The surface that this binder covered was rich in tyrosines, with a tryptophan to one side and charged and polar side chains scattered around them. It belongs to a gamma-glutamylcyclotransferase AIG2-like domain-containing protein from a Poribacteria bacterium.

Target sequence: MQYFAYGSNMNVSQTQQRCPGITRIGTYQLKGFRLIFNYHADIVPAEACIVHGGLWNITEDHEIALDMYEGYPTYYGKYYEDEVMFYRMRDASEDLVPPSKWYLQIVIQGYKDFGLTQDDFEESLGVQQLGLTQTDLEERLGVSMDELARLFSRVTTSPVYR

The starting design, a 91-residue minibinder: DDSDEEELRKVARKLNPLLIDIHRYARMLPDMEFFRDYLKKNGDRDELDEFLEEGEEEMKEIERQYRKAKRDFEKVYREYIRLRRKLRERR

Structure prediction before any mutation:
Amino acid sequence: MQYFAYGSNMNVSQTQQRCPGITRIGTYQLKGFRLIFNYHADIVPAEACIVHGGLWNITEDHEIALDMYEGYPTYYGKYYEDEVMFYRMRDASEDLVPPSKWYLQIVIQGYKDFGLTQDDFEESLGVQQLGLTQTDLEERLGVSMDELARLFSRVTTSPVYR
Amino acid sequence: DDSDEEELRKVARKLNPLLIDIHRYARMLPDMEFFRDYLKKNGDRDELDEFLEEGEEEMKEIERQYRKAKRDFEKVYREYIRLRRKLRERR
């Protein structure tokens, strides 16, 4: 089964620990959605938007592990488009809540693990499509744009696979 | 009576948000534990030191909020069960 990750499960090291033997397929773009943060990453319908993320090939055992991590079916539900499975929060709040800076760093390292850029991350958030200001983006992320740029520009050794 | 049924519905609507909070806080701790271990292996000393100073305090606060959400859920759940039983006995 194909699984689309747009949050912390883009982090290859974390996902391989949770899902031993998982197979990375590559980058993927989910059309008609935009990325938000409500403590954790979520995606909501948004015409003319896309979400960048990572595509994994998963087994039933992998899906069970992911379900436990996601708090399925209470915290996140499952959705399918073109036979690609992804999680969305079941109770998507209109109140946006910035992630912890530690969780955000996991997500950003996940983008970097898939070769995605800060521009890709901002596109996922709908910055251009919604006309978000720098202040809007900083409030949604809980970090300054300088901090965000530093997180993407850091040179870190990331285990891609074991 | 209709007022008891309305009160049951009001109490029932409080349960799901509290359960969501429980899951939210429960998930936040493993993410932070993972990130600490990741920094020990792959990060520099300054990043790890920042986590040890600030992240561990944040983890303690998250655990406190987790315990509070569980207590609040249990309180509301007991009231829900009480009202449901009361309505069944009236029939």

The binder's first helix lay across the target's Y39, Y69 and Y75, while its second met K101, W102 and R154. Every structure here, and every gain, loss or tie, was computed rather than measured.

## R27→V

What R27→V produced was weaker predicted binding than the starting design's. This first-helix arginine had hydrogen-bonded to the target's S8, Y69 and Y76 and formed a salt bridge with E70. Valine merely rested against H40 and Y69, probably too small to make up for the lost polar network.

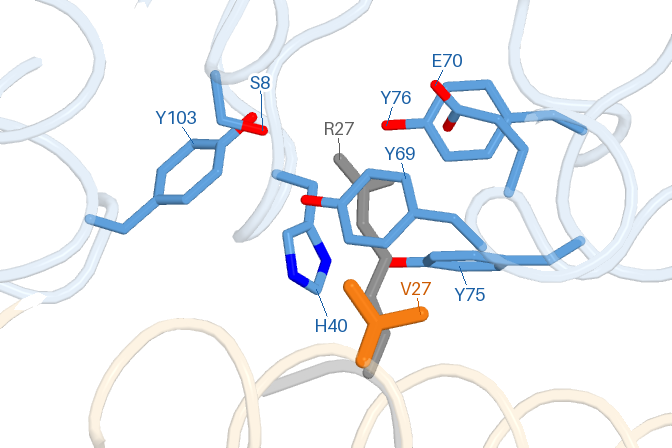
R27→V near the target's S8, Y69, E70 and Y76, with the old side chain gray, the new one orange and target residues blue. Throughout, dashed lines are the polar contacts of just the one model drawn; the text goes by what most predictions agree on, which may be fewer bonds.

## F35→Y

The F35→Y variant, modelled with the target, seemed no different as a binder. Either ring, projecting from the first helix, lay against the target's W102, Q105 and I106. Tyrosine added a hydrogen bond to Q105, to no evident benefit.

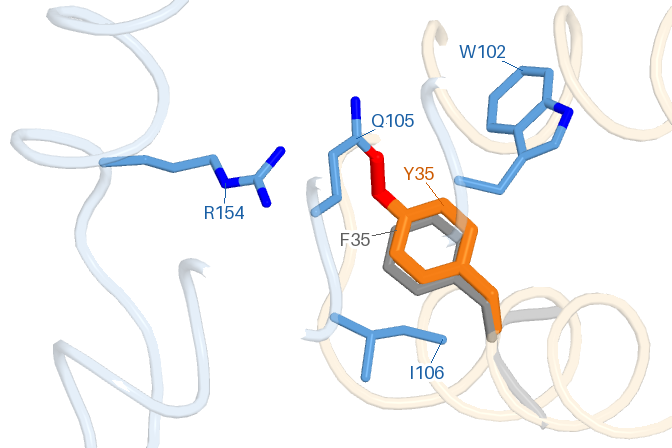
F35→Y beside the target's W102, Q105 and I106.

## I20→F, R27→E and M28→D

The variant with I20→F, R27→E and M28→D was expected to bind far less avidly than the starting design. These first-helix positions had touched the target's Y75, E70 and Y39, respectively, among other residues. The variant could not be placed reliably, so its contacts are unknown. New acids near E70 might have been repelled, but no edit was tested alone.

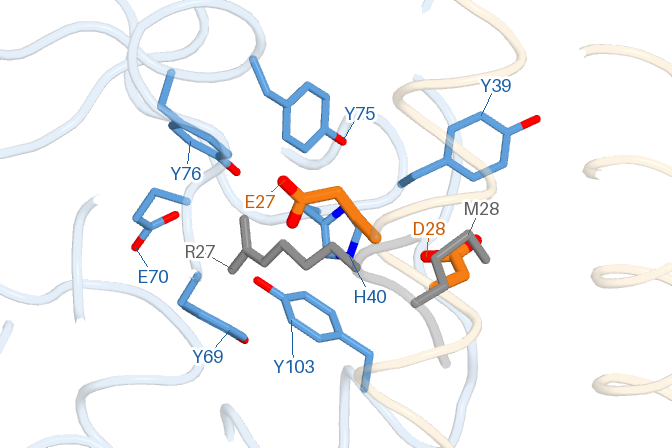
R27→E and M28→D laid onto the earlier design's pose, near the target's Y39, Y69 and E70.

## P30→E

P30→E produced much tighter predicted binding and was carried forward. Proline had made no lasting target contact, whereas glutamate formed a salt bridge with the target's R18 and leaned on Y69. Removing a proline may also have steadied the first helix.

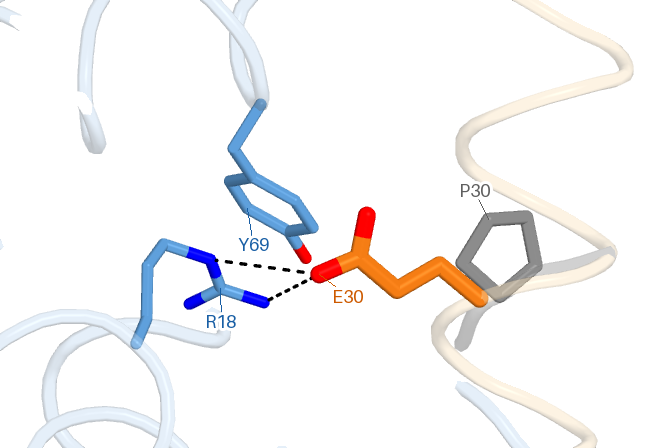
P30→E with the target's R18 and Y69.

## F35→L

Modelled in the complex, the F35→L variant seemed a stronger binder than the best design so far, and replaced it. Leucine touched the target's W102, Q105 and I106, just as phenylalanine had, so those contacts do not explain the gain. It may have let the helices settle better: the binder's R24 gained a hydrogen bond to the target's Y75, and its E54 now touched W102.

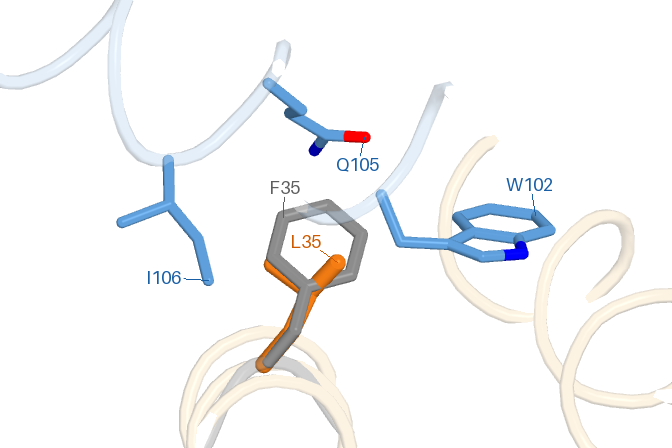
F35→L against the target's W102, Q105 and I106.

## L35→N

The L35→N variant was expected to bind less avidly than the best design so far. Asparagine hydrogen-bonded to the backbone of the target's W102 and still touched I106, but gave up leucine's packing against W102 and Q105. This patch apparently valued a hydrophobic surface over a hydrogen bond.

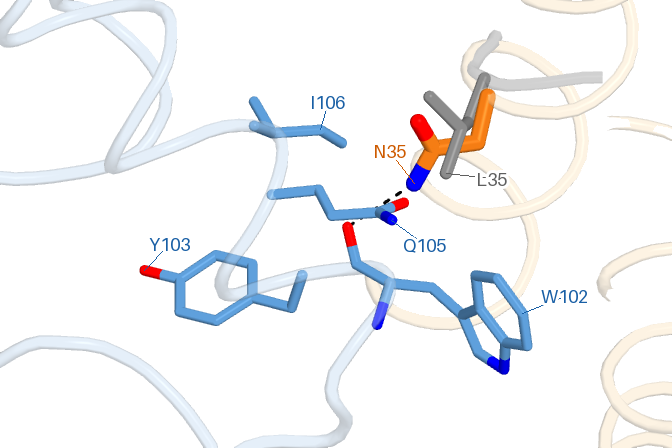
L35→N near the target's W102, Q105 and I106.

## R85→K

What R85→K produced was essentially unaltered predicted binding. Neither residue, far along the second helix, engaged the target. The binder's R24 lost its hydrogen bond to the target's Y75, suggesting that this bond mattered little.

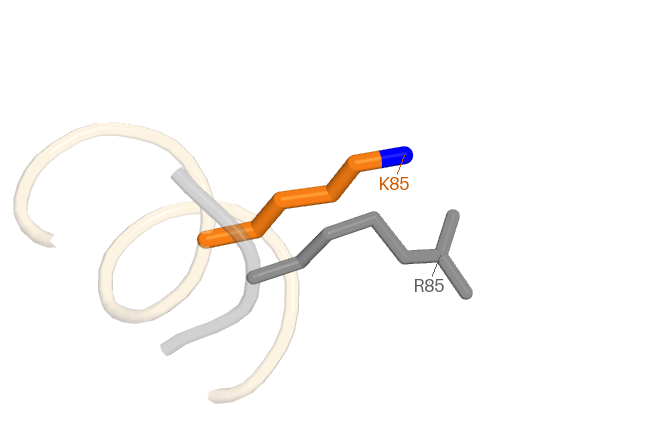
R85→K, with no target residue close enough to draw.

## Y38→H

The modelled Y38→H variant seemed about as good a binder as the best design so far. Tyrosine, late in the first helix, had rested on the target's S13, which the smaller histidine only grazed. That contact apparently contributed little.

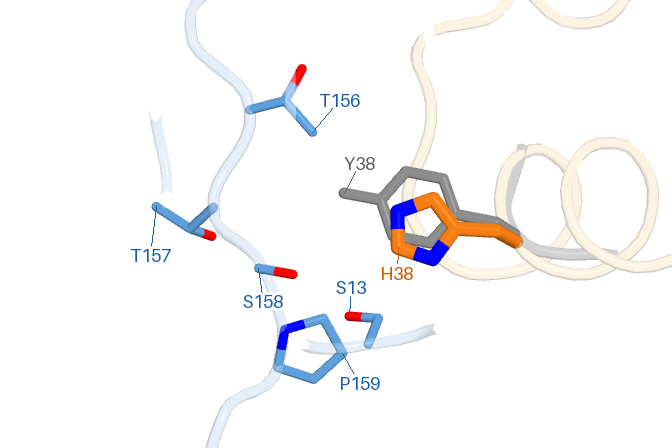
Y38→H near the target's S13 and its loop from T156 to P159.

## E50→K

The E50→K variant was expected to bind much as the best design so far did. This second-helix glutamate had paired with the target's K101 and touched W102, whereas lysine put a positive charge beside K101. The contacts do not explain the tolerance, though flexible charges in water can often avoid each other.

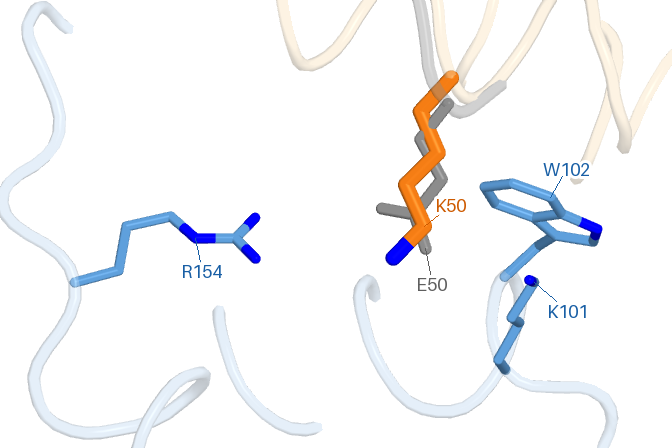
E50→K near the target's K101, W102 and R154.

## L19→Y, R24→Y and R27→Y

Together, L19→Y, R24→Y and R27→Y produced far weaker predicted binding. Along the first helix, Y19 kept the contact with the target's T74, while Y24 left Y75 and lay against Y39 and H40. Y27 hydrogen-bonded to the backbone of Y69 and E70 but lost arginine's salt bridge. The binder's E30 also lost its pairing with the target's R18, which the binder's D31 took up. The rings may have crowded the interface, but no single edit can be blamed.

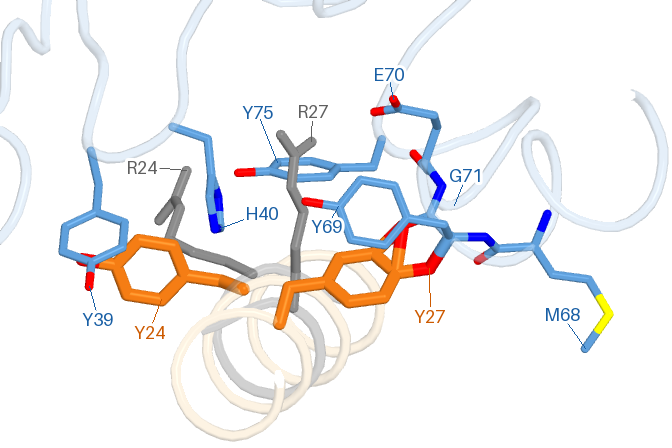
R24→Y and R27→Y among the target's Y39, H40, Y69, E70 and Y75.

## G55→F

The G55→F variant seemed a weaker binder in the model. Glycine, on the second helix, had only brushed the target's W102. Phenylalanine pressed against it, but the binder's E47 lost its packing on the target's R154, and E50 its salt bridge with K101. The added bulk probably disturbed that helix's fit.

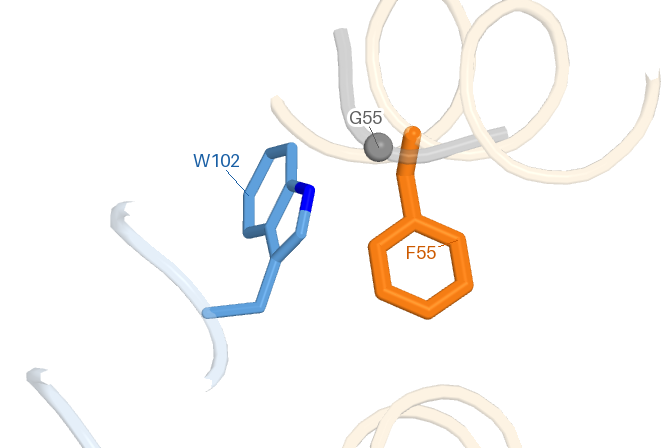
G55→F beside the target's W102.

## Y38→R, N42→P and F51→Y

The variant with Y38→R, N42→P and F51→Y was expected to bind far less avidly than the best design so far. R38 hydrogen-bonded to the target's S13, but P42, in the first helix, lost asparagine's backbone hydrogen bond to T157. On the second helix, Y51 scarcely reached the target's W102, where phenylalanine had sat. The whole binder shifted. Proline may have distorted the helix, though the edits cannot be separated.

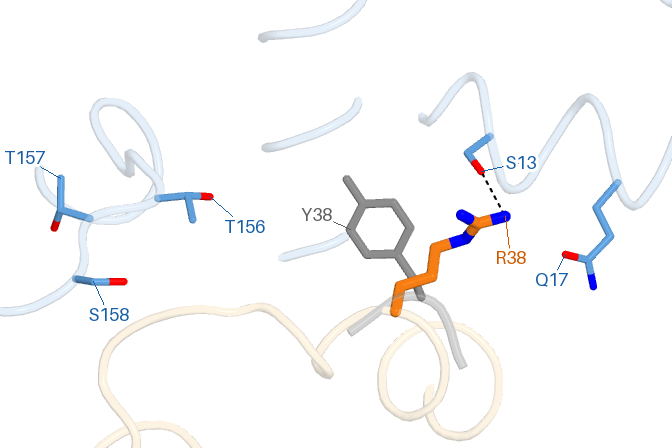
Y38→R near the target's S13, Q17 and T157.

## E47→D

E47→D left predicted binding essentially unaltered. The shorter acid on the second helix kept both the packing and the salt bridge with the target's R154, whose long side chain could presumably adjust.

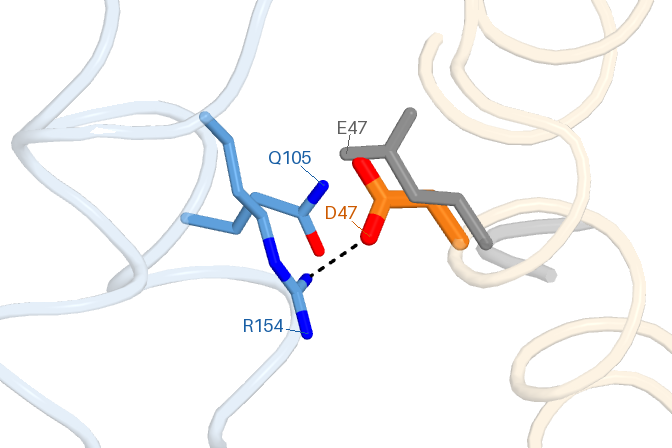
E47→D near the target's Q105 and R154.

## E54→D

Modelled with the target, the E54→D variant seemed no different as a binder. Aspartate, like glutamate, paired with the target's K101 and touched W102, so length apparently mattered little at this second-helix position.

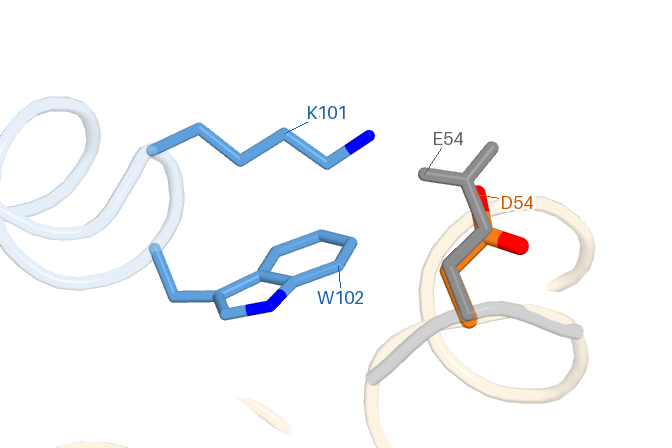
E54→D beside the target's K101 and W102.

## R27→I

The R27→I variant was expected to bind about as avidly as the best design so far. Isoleucine gave up arginine's hydrogen bonds and salt bridge, but lay against the target's H40, Y69, E70 and Y75. It reached more of the site than valine had, so packing may have replaced the polar network. Valine, however, had been tried before P30→E and F35→L, which clouds the comparison.

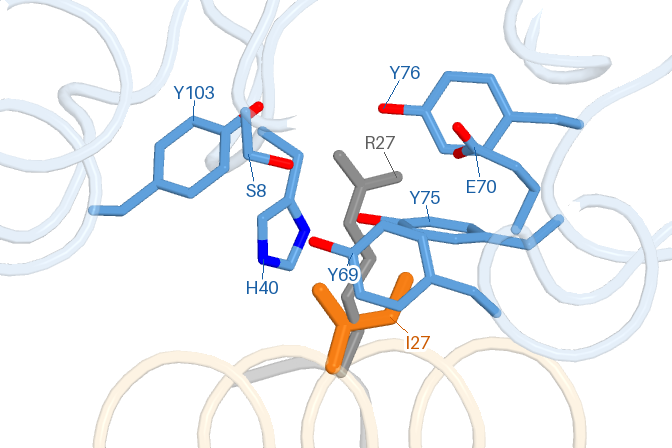
R27→I among the target's H40, Y69, E70 and Y75.

## R24→M, M28→A and F34→W

What R24→M, M28→A and F34→W produced was tighter predicted binding, and these first-helix edits were kept. M24 still lay on the target's Y39 and Y75, without arginine's hydrogen bond. A28 only skimmed Y39 and H40, where methionine had packed. W34 retained contact with S13, Q14 and I106, lost N11 and hydrogen-bonded to Q17, while the binder's L35 came away from Q105 and I106. Tryptophan's broad ring may have helped, but no variant isolated it.

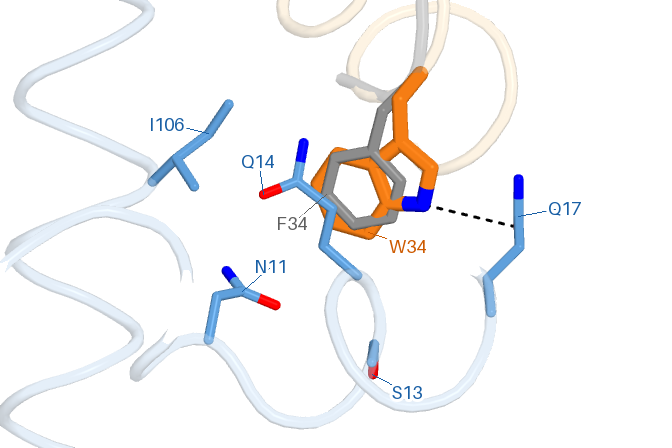
F34→W near the target's S13, Q14, Q17 and I106.

## What the predictions favored

That last variant was the best overall, carrying R24→M, M28→A, P30→E, F34→W and F35→L. It had a confidently modelled interface and was predicted to bind far better than the starting design.

Final sequence: DDSDEEELRKVARKLNPLLIDIHMYARALEDMEWLRDYLKKNGDRDELDEFLEEGEEEMKEIERQYRKAKRDFEKVYREYIRLRRKLRERR

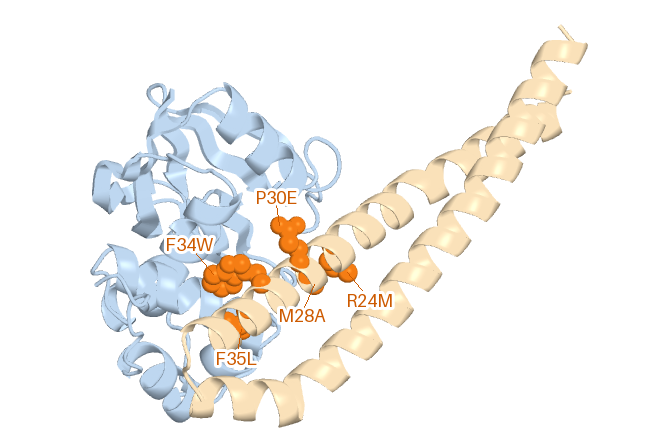
The final complex, with the target pale blue, the binder pale orange and side chains that differ from the start as orange spheres.

The predictions favored a first helix with glutamate at 30, facing the target's R18, and a hydrophobic residue at 35, facing W102, where leucine did best. Position 27 suited arginine, with its polar network around the target's Y69 and E70, although isoleucine served about as well. Methionine at 24, alanine at 28 and tryptophan at 34 were favored as a set.

On the binder's second helix, F51 stayed against the target's W102, either acid served at 47 and 54, and even a charge reversal was tolerated at 50. The predictions argued against valine at 27, asparagine at 35 and a bulky ring at 55. They also disfavored the combinations that brought acids to 27 and 28, tyrosines to 19, 24 and 27, or proline to 42.